# A helical minibinder against SufE

The starting design was a 66-residue, three-helix minibinder directed at SufE from Verrucomicrobiota, a protein associated with iron-sulfur metabolism.

Target sequence: MSLAEKQSTLVEEIMLIPDAYERLGHIVELGKNADGLSEDLRIDTFKIEGCMSQLWVVPEFKDGLCYFRSESDSAIVKGIASLLCTFYSEAKPEEILANDASFLGEVGITQHLSPNRRNGLSRIVESVQRFAESCLAGS

Starting binder sequence: MPLTRSQRLASSIADLVLKHYLRPGLIMSPEQAARMRRVLRRLQRAGDTARVREMMRMHREILANN

This is the structural model for those sequences.
């Protein structure tokens, strides 16, 4: 399944919940059950700078595909990061570079975030896309 | 049968959709019913039979609550 097809399916699933404000609350709920990071991976190497919340994103490139795991001390950031990491995982670097996750605006999630949290979202996407660039340059 | 990470996310979304529509007075609109059918078709085309069964179960529970 291409990243574009994954996006279309994910949007349709999220939009089954008709209220945009409730959709954000449900994303927070998803983060409560998400896999996190072991303590040995919560290190500065993987820390996303420029966020008020503690946020780590661990990238991996394996067999031509990228994979991402995350952890945060903020429930909202943890939920969004988990969604984005799952979305971008198992995707080719080229596909990741072509998708800035603007679909979060389509489903109404970004419109209800504070400026600080929108900034954190941008930092996650930047980190993921920088990693994808490095996979193309150094593969 | 272990679920993939993407399947776990989708199952969690399905649980939240179910909780939403089990609330008193909530009825799935024709638009939302059409959306449910689109999701099922996409999953069937992808060959994800486990998720098709899960989404069909959720849909039946919503209808039985009406």
């Amino acid at each position: 399944m291409s990243l574009a097809e994954k996006q279309s399916t994910l949007v349709e699933e999220i939009m089954l919940i008709p209220d945009a404000y409730e959709r954000l609350g449900h994303i927070v709920e998803l983060g409560k059950n998400a896999d996190g990071l072991s303590e040995d991976l919560r290190i500065d190497t993987f820390k996303i700078e420029g966020c008020m919340s503690q946020l780590w994103v661990v990238p991996e490139f394996k067999d031509g595909l990228c994979y991402f795991r995350s952890e945060s001390d903020s429930a909202i950031v943890k939920g969004i990061a988990s969604l984005l990491c799952t979305f971008y995982s198992e995707a080719k670097p080229e596909e990741i570079l072509a998708n800035d996750a603007s679909f979060l605006g389509e489903v109404g999630i970004t419109q209800h975030l504070s400026p600080n949290r929108r900034n954190g979202l941008s930092r996650i996407v930047e980190s993921v896309q920088r990693f994808a660039e490095s996979c193309l340059a150094g593969s | 049968m272990p679920l993939t990470r993407s399947q776990r996310l989708a199952s969690s979304i399905a649980d939240l959709v179910l909780k939403h529509y089990l609330r008193p007075g909530l009825i799935m609109s024709p638009e939302q019913a059409a959306r449910m059918r689109r999701v099922l078709r996409r999953l069937q085309r992808a060959g994800d039979t486990a998720r098709v069964r899960e989404m069909m179960r959720m849909h039946r529970e919503i209808l039985a609550n009406n």

All structures and changes in binding described here were predicted, not measured.

The binder's first helix laid L9, I13, L16 and V17 across a surface that included target L10, E13, L16, H26 and L30. Near its beginning, R5 hydrogen-bonded to target T86, S89 and the backbone of F68. From the second helix, Q32 bonded to the backbone of target M15, while R35 and R38 formed salt bridges with target E12. The third helix lay outside the interface.

Each variant carried binder replacements made in the template, the best design up to that point.

## H to F at position 59

This variant ranked far higher than the start and became the template. Neither side chain at this third-helix position made steady contact with the target. Phenylalanine may have improved the binder's own packing, but the contacts did not explain the gain.

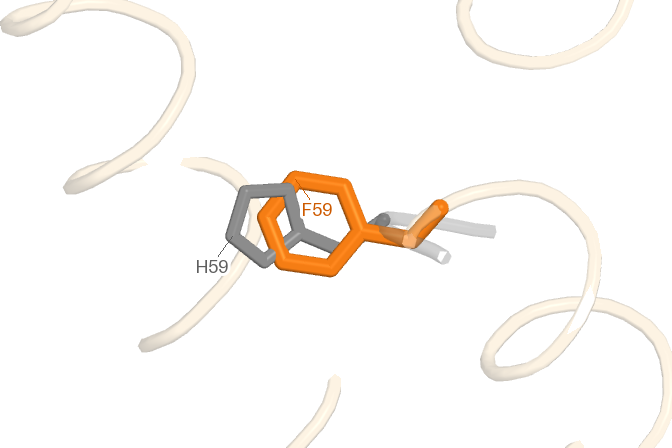
H to F at position 59, with no target residue near enough to draw; close-ups show old side chains in gray, new ones in orange and target residues in blue. Throughout, dashed lines are the polar contacts of just the one model drawn; only those that persist from model to model count as bonds in the text.

## S to R at position 6, A to V at 14, P to E at 24, P to R at 30

Together these replacements were predicted to diminish binding greatly. Where S6 had only grazed the target, R6 lay against target M1 and K6, hydrogen-bonded to T9 and paired with E13. Position 14 still brushed target L16, and positions 24 and 30 had no lasting partners. Losing the prolines or placing a branched valine in a helix may have cost more than the new contacts returned.

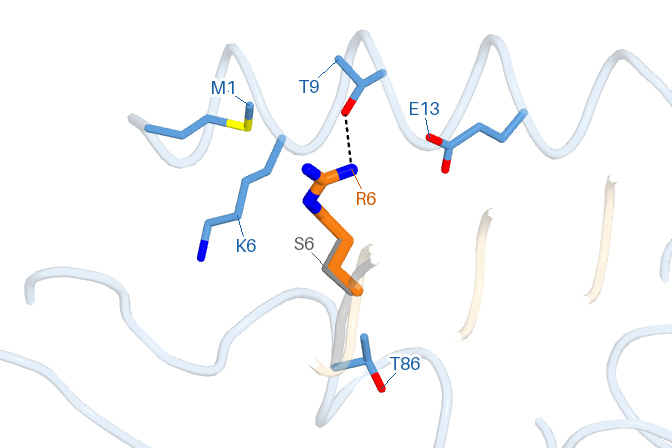
S to R at position 6, with target M1, K6, T9, E13 and T86.

## R to K at position 53

The ranking hardly moved, and the template was retained. The replacement preserved a positive charge on the third helix, where neither residue engaged the target.

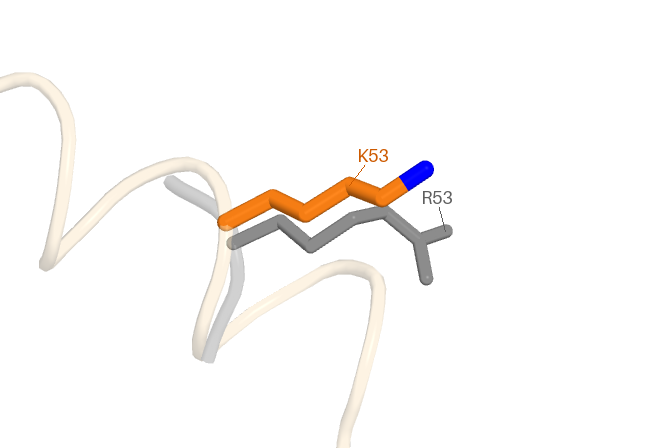
R to K at position 53, with no target residue close enough to show.

## V to I at position 17, V to G at 39, R to M at 42

This variant ranked far lower and could not be placed reliably on the target. In the template, both valines touched target L16, and R42 formed salt bridges with target E12 and E13. Glycine removed packing surface and methionine removed the charge, both plausible costs, though the bulkier isoleucine could also have contributed.

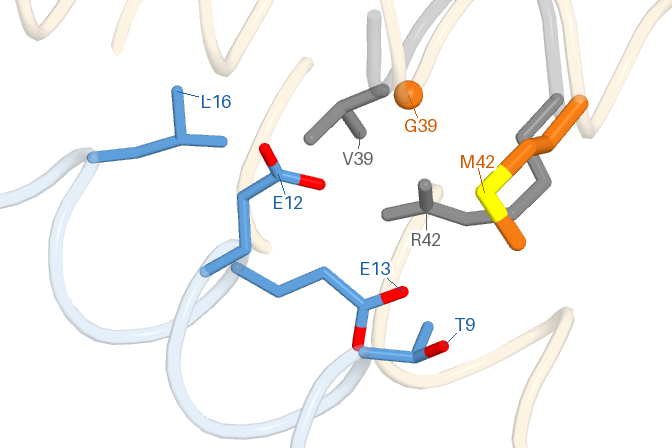
R to M at position 42 and V to G at 39, laid onto the template's pose, with target T9, E12, E13 and L16.

## I to A at position 13, L to F at 16, Q to M at 32

The result was expected to be a much weaker binder. I13 had rested on target E13 and L16, whereas A13 touched I17 and made a backbone hydrogen bond to H26. Binder position 16 shifted from target H26 to I17 and E22. M32 touched target L16 but could not reproduce glutamine's hydrogen bonds to the backbone of M15 and L16.

Elsewhere, binder L9 and S12 gained contacts while R5 lost its hold on target F68 and C85, suggesting that the first helix had settled differently.

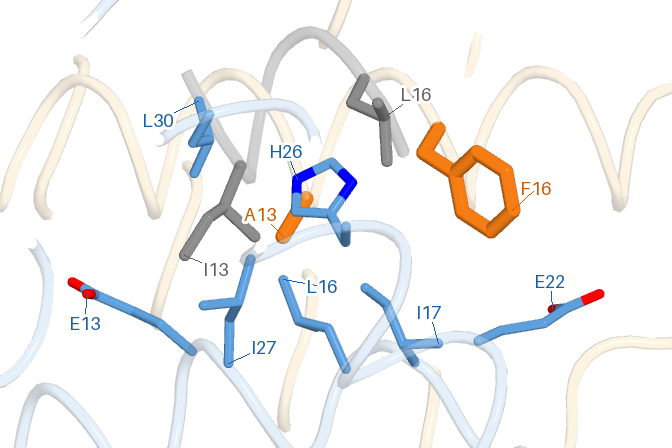
I to A at position 13 and L to F at 16, with target E13, L16, I17, E22, H26, I27 and L30.

## S to A at position 12, V to G at 17, R to K at 42

These replacements ranked far below the template, leaving the binding arrangement uncertain. S12 had only skimmed target L30, but G17 gave up a side chain that covered target L16 and may have loosened the helix. K42 kept its charge yet lacked arginine's broad head group, which is well suited to bridging target E12 and E13.

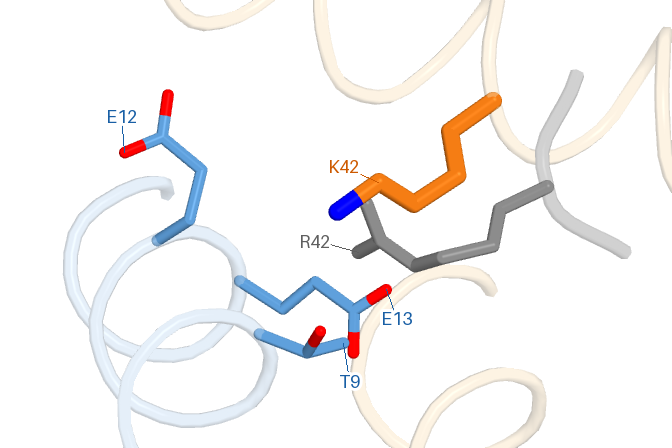
R to K at position 42, with target T9, E12 and E13.

## T to L at position 4, I to Q at 13, R to Q at 38, R to G at 42

Binding was predicted to diminish sharply, and no dependable model of the complex emerged. T4, in a loop, had been peripheral. Likelier causes were the polar glutamine where I13 had met target L16, and the removal of both arginines that formed salt bridges with target E12.

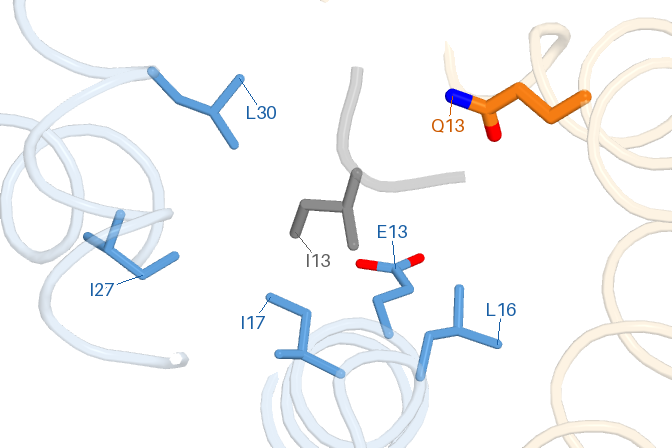
I to Q at position 13, laid onto the template's pose, with target E13, L16, I17, I27 and L30.

## L to Y at position 16

This variant ranked about level with the template and was not adopted. Tyrosine kept leucine's contact with target H26 and also reached I17, while binder S12 gained a hydrogen bond to H26. The site appeared to have room for a ring, without a net benefit.

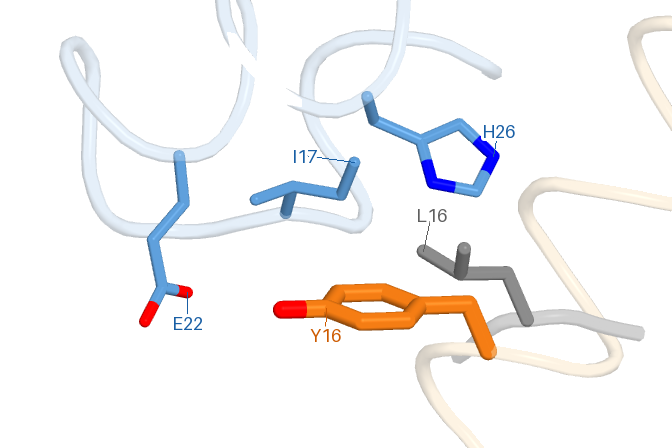
L to Y at position 16, with target I17, E22 and H26.

## H to R at position 20

Arginine here was expected to give a weaker binder. Unlike H20, which had no steady partner, it formed a salt bridge with target E22, and binder S12 and L16 gained contacts with target H26 and I17, respectively. However, binder Q32 lost its bond to the backbone of target M15. Engaging one patch may have compromised the fit at another.

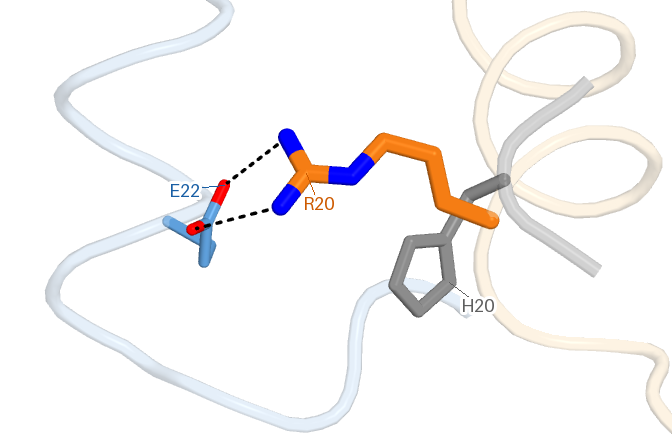
H to R at position 20, with target E22.

## A to Q at position 10, A to S at 14, R to Q at 35, M to N at 36

The combination ranked far lower, with no trustworthy placement on the target. A10 had sat against target E13, where glutamine may have been too large. R35 had stretched along target E12, M15 and L16, and M36 had also covered L16. Their shorter, polar successors probably shielded that leucine less well.

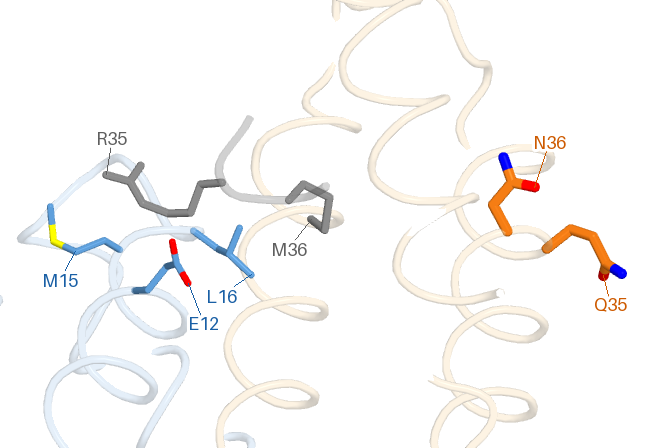
R to Q at position 35 and M to N at 36, laid onto the template's pose, with target E12, M15 and L16.

## L to A at position 16, R to F at 35, R to G at 42

A much weaker binder was expected, and its orientation was unresolved. Alanine offered less surface for target H26, and glycine could not pair with target E12 and E13. At position 35, a rigid ring replaced a flexible, charged chain beside target E12. Any of these could have contributed.

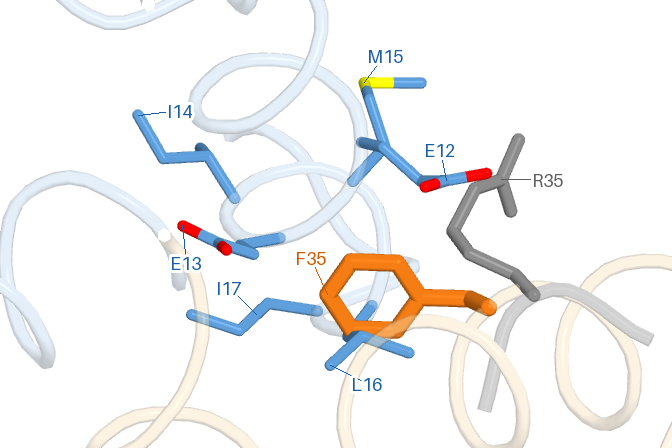
R to F at position 35, laid onto the template's pose, with target E12, E13, I14, M15, L16 and I17.

## S to L at position 12, L to T at 16, M to W at 36

This set was predicted to diminish binding severely and yielded no convincing complex. Larger side chains may have crowded target L30 near position 12 and target L16 near position 36. Threonine was also shorter and less suited to a helix than the leucine that had met target H26.

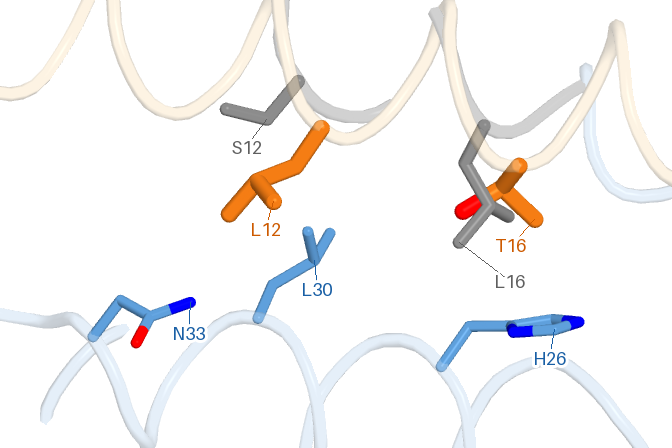
L to T at position 16 and S to L at 12, laid onto the template's pose, with target H26, L30 and N33.

## L to Y at position 16, H to R at 20, R to K at 53, M to F at 55

These replacements were predicted to boost binding, and all four entered the template. Y16 retained the contact with target H26, added I17 and hydrogen-bonded to E22. R20, at a previously unengaged position, paired with that same glutamate and leaned on target P18. Binder S12 gained a bond to target H26, while K53 and F55 stayed off the interface.

Alone, Y16 and K53 had been neutral and R20 had ranked lower. Here binder Q32 kept its bond to target M15, so Y16 and R20 may have cooperated around E22 without disturbing the second helix. F55, never tested alone, could instead have helped through the fold.

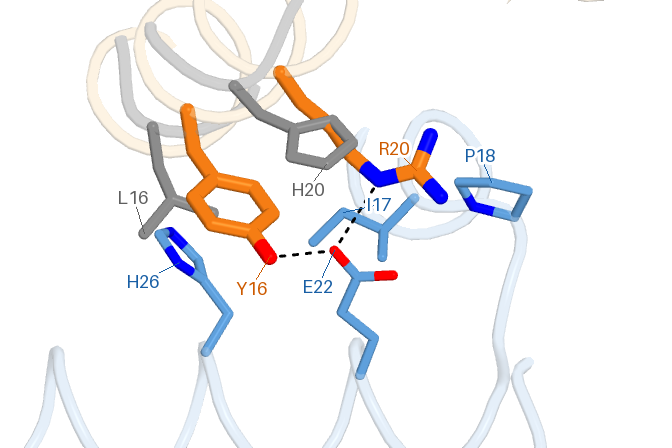
L to Y at position 16 and H to R at 20, with target I17, P18, E22 and H26.

## R to H at position 5, I to E at 13, R to M at 20

This variant ranked far below the new template and had no reliable bound position. I13 had nestled among target E13, I14, L16 and I17, so glutamate would have brought negative charge into a largely nonpolar site beside another acid. Histidine probably lacked the reach of R5 toward target F68, and methionine could not keep the salt bridge to target E22.

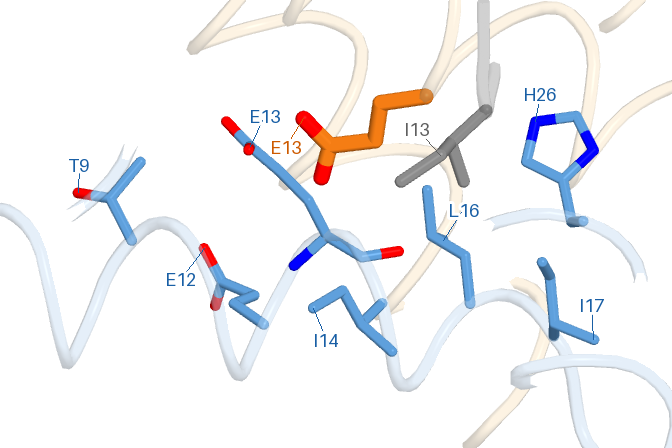
I to E at position 13, laid onto the template's pose, with target T9, E12, E13, I14, L16, I17 and H26.

## Q to N at position 32

This single replacement was expected to make a far weaker binder, one that could not be confidently positioned. Glutamine had touched target L16 and hydrogen-bonded to the backbone of M15 and L16. Asparagine carries the same amide on a chain one carbon shorter. Because backbone atoms have little freedom to move toward a partner, lost reach was the likely explanation.

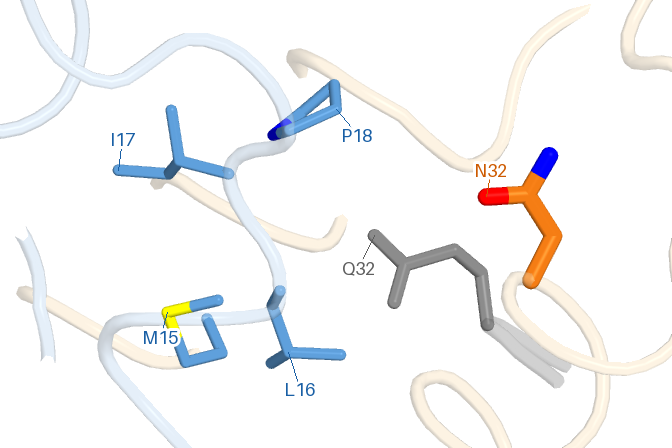
Q to N at position 32, laid onto the template's pose, with target M15, L16, I17 and P18.

## S to Y at position 11, P to R at 24, L to E at 26

The variant ranked higher and became the template. None of the original residues had steadily touched the target, nor did Y11 or the loop residue E26. R24 just reached target E22, and binder V39 gained a contact with target E12. Added positive charge near E22 or a reshaped turn between the helices may have helped, but these small contact changes did not settle the cause.

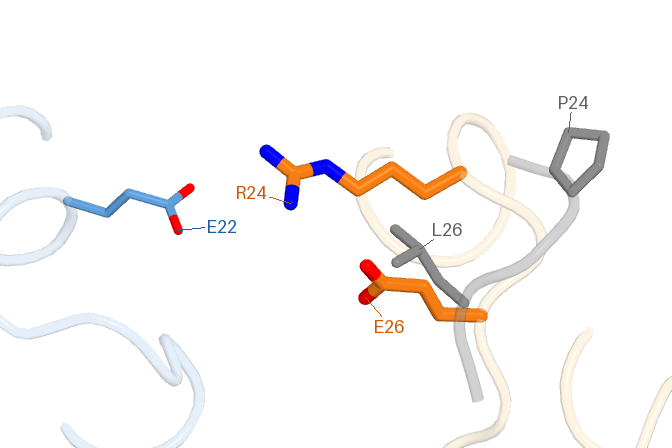
P to R at position 24 and L to E at 26, with the old binder laid onto the new pose beside target E22.

## The final design and what the target asks of a binder

That last variant was the best overall, ranking far higher than the start with a confidently modelled interface. It carried the replacements Y11, Y16, R20, R24, E26, K53, F55 and F59.

Final binder sequence: MPLTRSQRLAYSIADYVLKRYLRRGEIMSPEQAARMRRVLRRLQRAGDTARVKEFMRMFREILANN

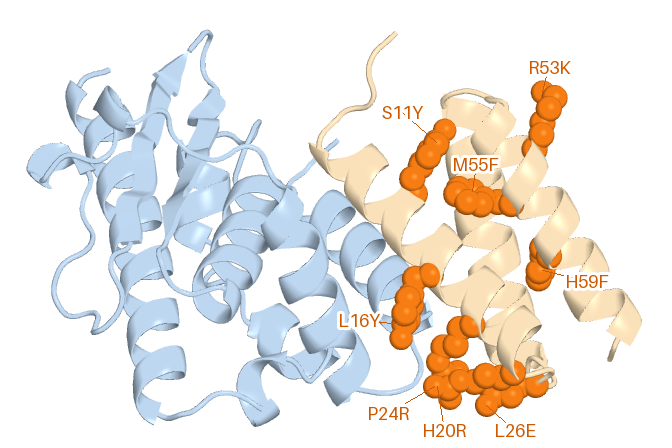
The final complex, with the target pale blue, the binder pale orange and side chains that differ from the start as orange spheres.

The predictions favored nonpolar side chains at binder positions 13, 17, 36 and 39, gathered around target L16, with polar anchors around them. R5 and Q32 reached the target's backbone, and the preference for glutamine's length at 32 was the clearest single-residue result at the interface. Arginines at 35, 38 and 42 faced the acidic patch of target E12 and E13. Binder S12, Y16 and R20 engaged target H26 and E22, although Y16 and R20 were favored only as part of a combination. Away from the interface, phenylalanine was preferred at 59.

The predictions argued against shortening Q32 and, on the evidence of combined replacements only, against small or polar residues at 13, glycine in the contacting helices and the loss of R42. Adding a salt bridge was not in itself enough to improve predicted binding.